# Nanobody mutants against a DUF86 domain-containing protein

Target, a DUF86 domain-containing protein from Bacteria candidate phyla: MKAAKKDYGVYLHDIVSAIGKIRAYTKESRDLFFKDEKTQDAVIRQFSIVGEAAAKLPSSMKGQYAEIPWKQIIGMRNIIVHDYSEIDLTTIWDTIEKGLPVLEKTVVAMLKNLSK

Starting nanobody binder, numbered sequentially along the chain: QVQLVESGGGSVQAGGSLRLSCAASGQLTNSHAIGWFRQAPGKEREGVAALKTLWALTYYADSVKGRFTVSLDNAKNTVYLQMNSLKPEDTALYYCAAKTRGSSEVFDPEGYDYWGQGTQVTVSA

This is the structural model for those sequences.
Amino acid sequence: MKAAKKDYGVYLHDIVSAIGKIRAYTKESRDLFFKDEKTQDAVIRQFSIVGEAAAKLPSSMKGQYAEIPWKQIIGMRNIIVHDYSEIDLTTIWDTIEKGLPVLEKTVVAMLKNLSK
Amino acid sequence: QVQLVESGGGSVQAGGSLRLSCAASGQLTNSHAIGWFRQAPGKEREGVAALKTLWALTYYADSVKGRFTVSLDNAKNTVYLQMNSLKPEDTALYYCAAKTRGSSEVFDPEGYDYWGQGTQVTVSA
């Protein structure tokens, strides 16, 4: 009998990978992000991937890390898709600077707890 | 339509703490941002703290950084302003405001569509 293995680690890895891509695309340069539409589009796509992966995590797992605004993270894809003309690039950049480090730290901790 | 009601104001001695509440009739998460503003007698209304609902990002005026904390309780549909280490210069009428759209500066009062009536905070020396 093989043991059933939950694949939630895949989604956590997807989040970490997307964060890494955002940093690579922006090169920590606010100026590049505001001037380069290709960089903007690539970053926005990675935020959608973060939201989709977060939506696939169990509510009980997310509940253990309540300081993370999971609902807003998951909902960001809907804002991007439905209201692109209202996307505030300053808010996206602020999310990169203020939000991503906190999320990454938490997801790394979640991965360590799964590997036990 | 969003109606905003502030509460929790009052008088306190310098060094004290107060927590302001802003209860809303509509879902606050449908807003782009919720801001706290204040106006002291003889002064312009100024932004104090704000929360953008996208990822619950927080913003603070330099004069209150490290002392004030803004937060959102989705279950209670309420935004809080925790004010610690209060100073006499924090004395003002404090307003909660919500903006439903746009990308204006987070501390620009003209970008906010809905306003509460205000709650008085008085800090004595």

All structures and binding effects here were predicted by computation, and none was measured in an experiment.

## Trp55Val and Thr58Trp

Within the binder, Trp55Val with Thr58Trp sharply decreased predicted affinity, so the starting design remained the running best. In CDR2, Trp55 had lain against the target's Phe47, Ile73, Met76, Thr95, Gly99, Leu100 and Leu103, while Thr58 made a backbone hydrogen bond to target Lys98. The mutant could not be placed reliably. Valine was probably too small for this largely hydrophobic site, though the bulk added at 58 may also have mattered.

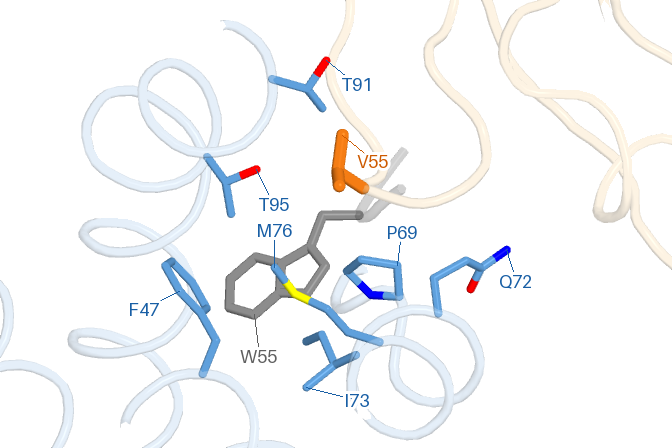
Trp55Val laid onto the earlier pose near target Phe47, Ile73 and Met76, with the old side chain gray, the new one orange and target residues blue. Throughout, dashed lines are the polar contacts of just the one model drawn; the description keeps to bonds found in a majority of the models.

## Thr29Val and Thr58Ile

Against the running best, the Thr29Val and Thr58Ile mutant roughly tied on predicted affinity and was not kept. In CDR1, Thr29 had grazed target Gln72, whereas valine rested against target Lys71. Ile58 lost the hydrogen bond to target Lys98, and CDR3's Arg101 gained a salt bridge with target Glu86. These changes may have offset one another.

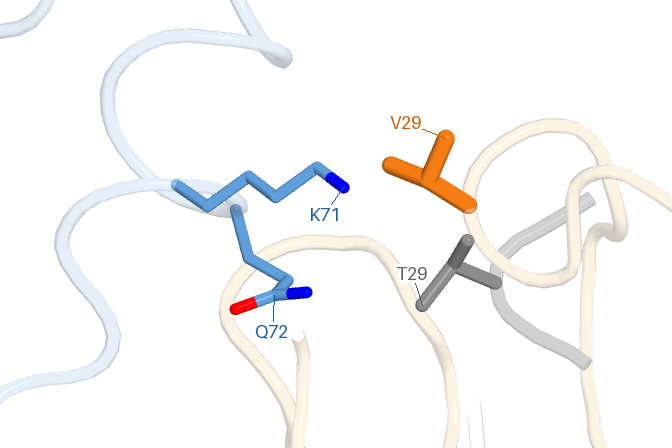
Thr29Val beside target Lys71 and Gln72.

## His32Tyr and Trp55Gly

His32Tyr with Trp55Gly was evaluated for binding, and the prediction was unfavorable. CDR1's His32 had only brushed target Asp88 and Thr91, while glycine removed the whole side chain from the binder's broad contact at 55. No dependable pose emerged, and the pair was dropped. The missing indole was the likelier cause, although the mutations were not separated.

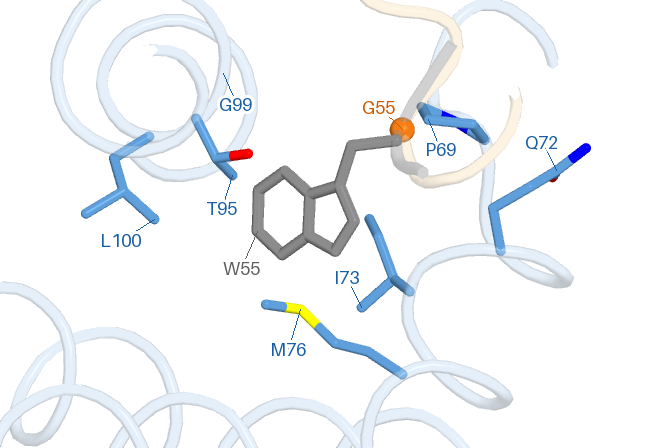
Trp55Gly laid onto the earlier pose near target Ile73, Met76 and Leu100.

## Trp55His and Ser103Arg

With Trp55His and Ser103Arg, the binder was predicted to bind much less strongly, and neither was kept. CDR3's Ser103 had lain at the edge of target Asp88, a plausible partner for arginine, but the mutant's pose was too uncertain to show any pairing. Histidine is aromatic, yet smaller and more polar than tryptophan, and probably suited the hydrophobic site poorly.

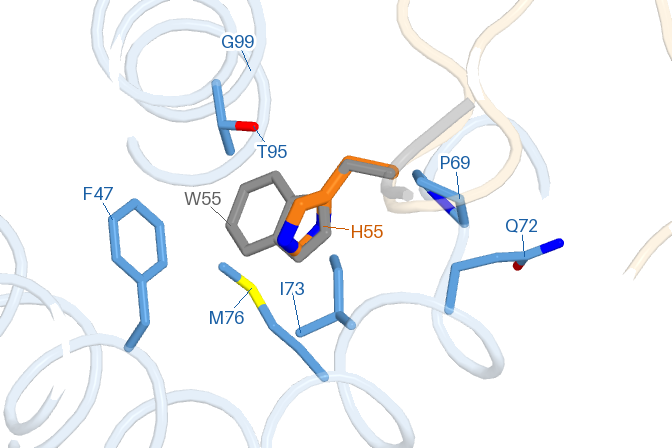
Trp55His laid onto the earlier pose near target Phe47, Ile73 and Met76.

## Trp55Arg and Ala56Val

The predicted binding verdict for Trp55Arg with Ala56Val was much worse, and the starting design stood. The binder's Ala56 had sat against target Pro69, next to the Trp55 site. The mutant had no trustworthy pose. Burying arginine's charge among nonpolar side chains would be costly, and valine may have crowded the proline.

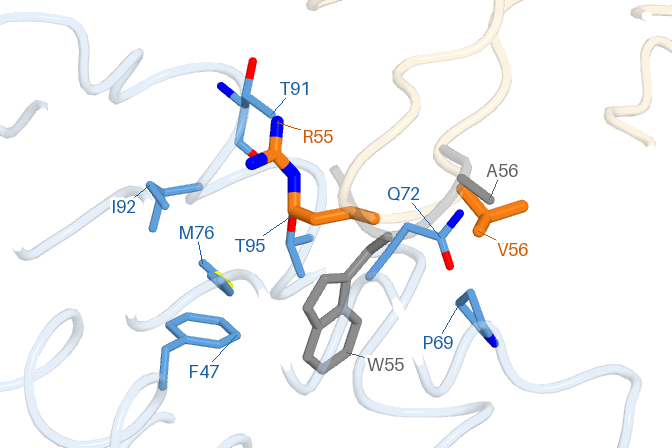
Trp55Arg and Ala56Val laid onto the earlier pose near target Phe47, Pro69 and Met76.

## Ser31Gly

Within the binder, Ser31Gly increased predicted affinity and gave a new running best. Neither serine nor glycine at this CDR1 position held any lasting contact with the target, so contacts did not explain the gain. Glycine allows backbone angles that other residues disfavor and may have helped the loop settle.

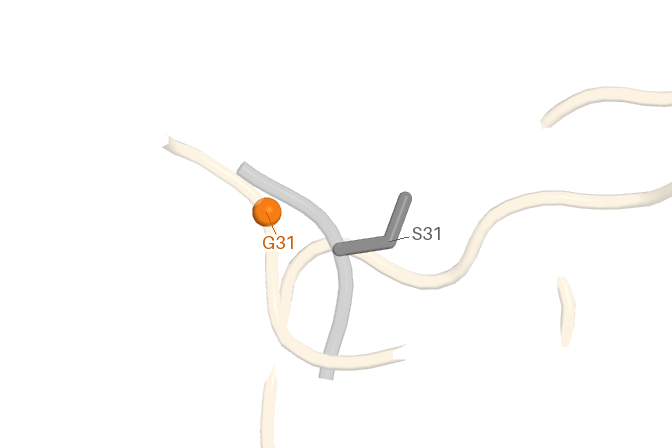
Ser31Gly, with no target residue close enough to be drawn.

## Arg101Phe and Gly102Pro

Against the running best, the Arg101Phe and Gly102Pro mutant lost on predicted affinity and was set aside. Neither CDR3 residue had engaged the target consistently. Afterwards Phe101 lay against target Glu86, Pro102 grazed target Asp88, and the binder's Asn30 hydrogen-bonded to the backbone of target Gly75. The added contacts did not account for the loss. Removing a positive charge near acidic residues, or stiffening the loop, might have outweighed them.

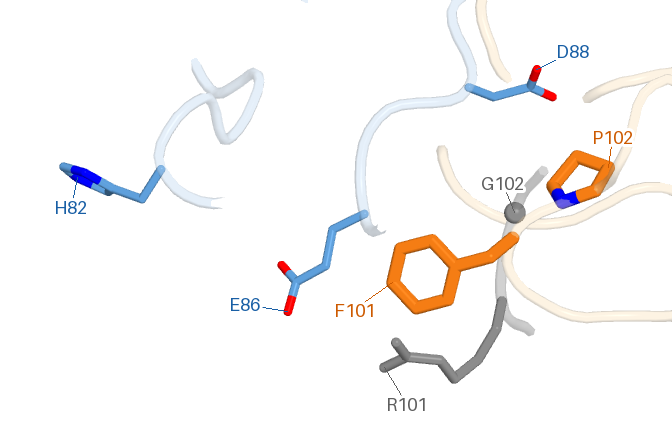
Arg101Phe and Gly102Pro near target His82, Glu86 and Asp88.

## Asn30Leu

Asn30Leu was evaluated for binding, and the prediction was about neutral, so asparagine stayed. In CDR1, Asn30 had made no persistent contact, while leucine reached target Gln72, Gly75 and Ile79. This partly polar surface perhaps offered too little burial to reward a hydrophobic side chain.

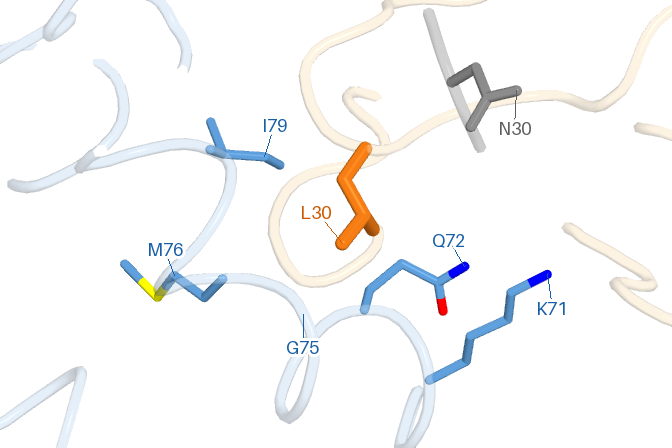
Asn30Leu near target Gln72, Gly75 and Ile79, with the old binder laid onto the new pose.

## Tyr59Ser

With Tyr59Ser, the binder was predicted to bind far less strongly, and the mutation was rejected. CDR2's Tyr59 had both hydrogen-bonded to target Asp94 and leaned against it. With serine, the binder could no longer be positioned with confidence. Serine retains a hydroxyl, but presumably lacked the reach and ring surface to do either job.

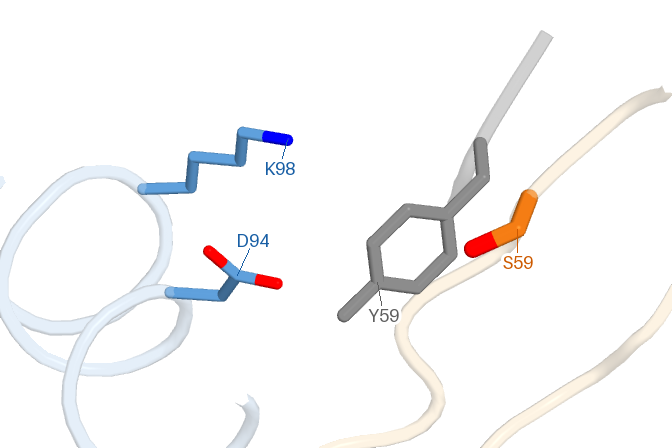
Tyr59Ser near target Asp94 and Lys98.

## Thr53Asn and Leu54Phe

The predicted binding verdict for Thr53Asn with Leu54Phe was an improvement, and both joined Gly31 in the running best. Binder position 53 only skimmed target Gln72 before and after. Leu54 had touched target Met76, Ile79 and Thr91, whereas phenylalanine met Met76, Thr91, Ile92 and Thr95. The larger ring appeared to fill this hydrophobic patch better, but this mutant alone could not divide the credit.

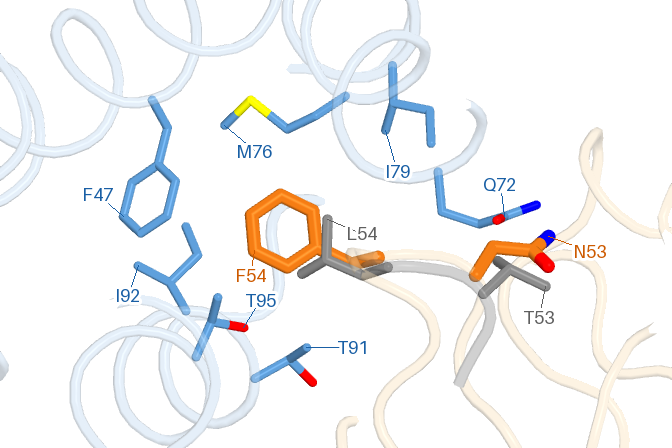
Leu54Phe and Thr53Asn near target Gln72, Met76, Thr91, Ile92 and Thr95.

## Trp55Met

Within the binder, Trp55Met decreased predicted affinity and was not carried forward. Methionine kept contact with target Ile73, Thr95, Gly99 and Leu103 and touched Met76, but lost Phe47 and Leu100. The binder's Phe54 picked up target Ile79 and Ile80. A flexible hydrophobic chain could apparently preserve the pose without filling the site as the broad, rigid indole had.

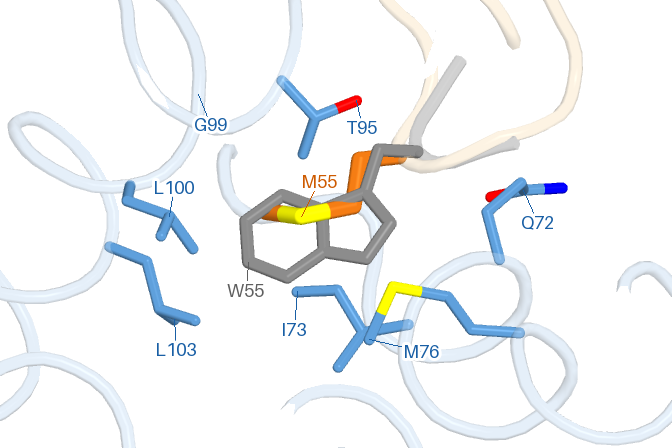
Trp55Met among target Ile73, Met76, Leu100 and Leu103.

## His32Tyr and Ser103Phe

Against the running best, the His32Tyr and Ser103Phe mutant won on predicted affinity, and both mutations were kept. Binder position 32 made no regular contact in either form. Where Ser103 had just brushed target Asp88, phenylalanine lay against both Asp88 and Ile79. The binder's Asn30 and Phe54 also gained contact with Ile79, and Asn53 hydrogen-bonded to target Gln72. Fuller burial of Ile79 was a plausible reason, though an indirect effect of Tyr32 could not be excluded.

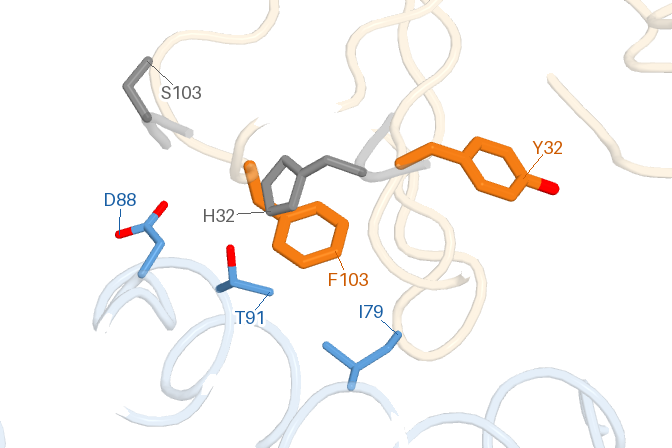
Ser103Phe and His32Tyr near target Ile79, Asp88 and Thr91, with the old binder laid onto the new pose.

## Phe54Leu and Phe103Ser

The double reversion Phe54Leu and Phe103Ser was evaluated for binding, and the prediction was unfavorable. Leu54 kept target Met76, Ile79 and Thr91 but gave up Ile80, Ile92 and Thr95. Ser103 left Ile79 and only grazed target Asp88, while the binder's Ser104 gained contact with target Thr90. The lost hydrophobic surface probably explained the decline, and both phenylalanines stayed.

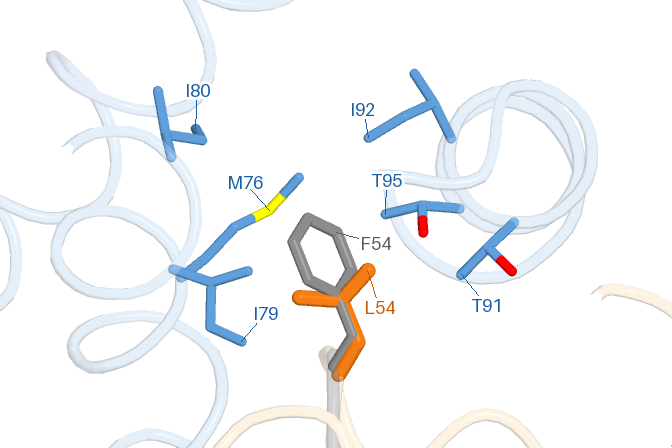
Phe54Leu near target Met76, Ile80, Ile92 and Thr95.

## Asn30Gln and Lys52Asn

With Asn30Gln and Lys52Asn, the binder was predicted to bind much less strongly, and the pair was discarded. CDR2's Lys52 had formed a salt bridge with target Asp88 and had both hydrogen-bonded to and rested on target Thr91. The shorter, neutral asparagine kept only a faint touch on Thr91, and Gln30 lost Asn30's contact with target Ile79. Since binder position 30 had tolerated leucine, losing lysine's charge and reach was the likelier cause.

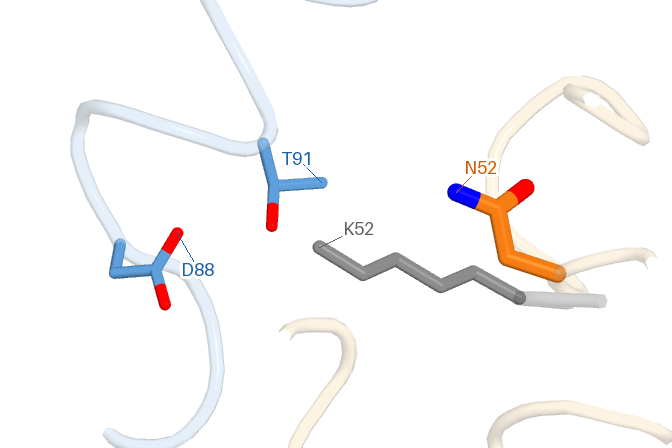
Lys52Asn beside target Asp88 and Thr91.

## Phe54Tyr and Tyr59His

The predicted binding verdict for Phe54Tyr with Tyr59His was far worse, leaving the running best unchanged. No reliable pose was found. Tyrosine would bring a hydroxyl into the largely nonpolar surroundings of the binder's Phe54, and histidine might fall short of target Asp94, which Tyr59 had reached. Either mutation could have been responsible.

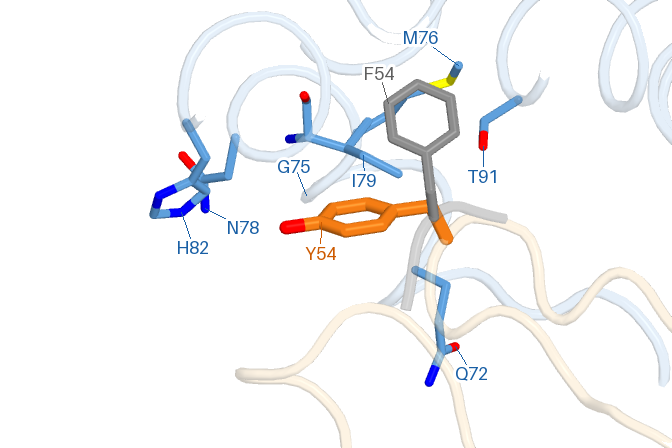
Phe54Tyr near target Met76, Ile79 and Thr91.

## Phe54Leu

Within the binder, Phe54Leu alone greatly decreased predicted affinity and was not adopted. Leucine held on to target Met76 and Thr91 but lost Ile79, Ile80, Ile92 and Thr95, and the binder's Asn30 also left Ile79. This isolated the value of the ring at 54. The penalty was larger than when Phe103 had been reverted too, which cautioned against treating the phenylalanines as additive or crediting Phe103 on its own.

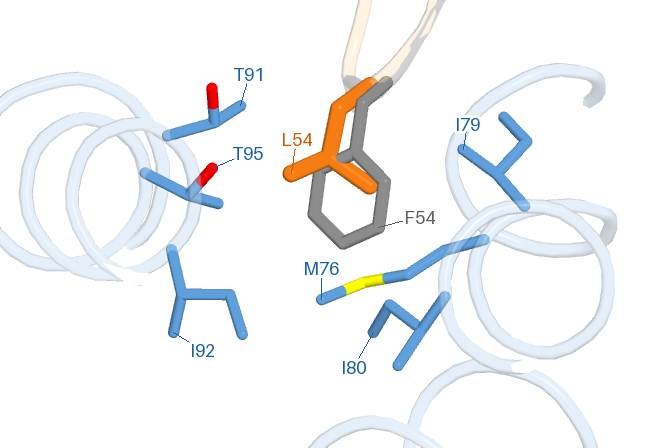
Phe54Leu among target Met76, Ile79, Ile80 and Ile92.

## Trp55Leu

Against the running best, the Trp55Leu mutant lost heavily on predicted affinity, and tryptophan stayed. Leucine still touched target Pro69, Ile73, Thr95 and Gly99, but no longer reached Phe47, Met76, Leu100 or Leu103. As with methionine, hydrophobicity seemed insufficient without tryptophan's size and shape.

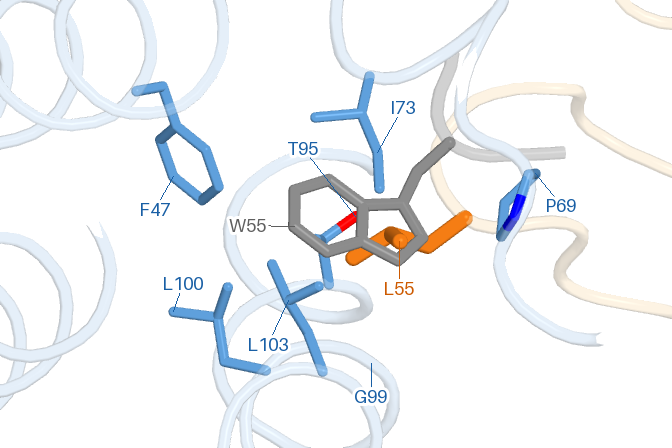
Trp55Leu near target Phe47, Ile73, Leu100 and Leu103.

## Leu57Asp and Tyr59Arg

Leu57Asp with Tyr59Arg was evaluated for binding, and the prediction was strongly unfavorable, so neither was kept. CDR2's Leu57 had rested against target Asp94 and Thr95, and Tyr59 had hydrogen-bonded to Asp94. The mutant's placement was uncertain. Asp57 would set a negative charge beside Asp94, and arginine, although complementary in charge, may not have replaced the tyrosine ring.

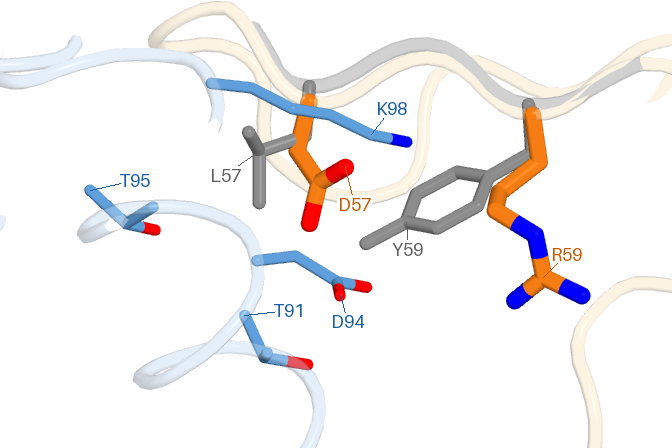
Leu57Asp and Tyr59Arg laid onto the earlier pose near target Asp94, Thr95 and Lys98.

## Final design

The best design overall carried Ser31Gly, His32Tyr, Thr53Asn, Leu54Phe and Ser103Phe. It was predicted to bind far better than the start, with a confidently modelled interface.

Final sequence: QVQLVESGGGSVQAGGSLRLSCAASGQLTNGYAIGWFRQAPGKEREGVAALKNFWALTYYADSVKGRFTVSLDNAKNTVYLQMNSLKPEDTALYYCAAKTRGFSEVFDPEGYDYWGQGTQVTVSA

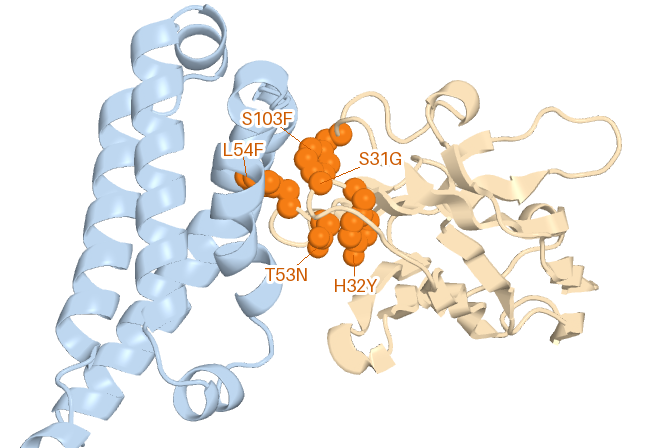
The whole final complex, with the target pale blue, the binder pale orange and side chains that differ from the start as orange spheres.

## What the target wanted from a binder

The predictions favored a CDR2 that set large, hydrophobic aromatic side chains against the target's helices. Binder position 55 needed tryptophan to span the site around target Phe47, Ile73, Met76, Leu100 and Leu103. Position 54 did best with phenylalanine against target Met76, Ile79, Ile80 and Ile92. Alongside these, the predictions favored keeping the binder's Lys52 for target Asp88 and Thr91, and its Tyr59 and Leu57 for target Asp94.

At the margins, the favored design had Phe103 and Asn30 against target Ile79, with Asn53 and framework Asn74 hydrogen-bonded to target Gln72, though their individual contributions were not established. Gly31 helped predicted binding without touching the target.

The predictions argued against smaller or polar residues at binder positions 54 and 55, and against replacing Tyr59. Mutants that removed the charge at 52 or put an acid at 57 also fared badly, although each carried a second mutation. Extra peripheral contacts, such as those of Leu30 or Phe101, were not by themselves a sign of better predicted binding.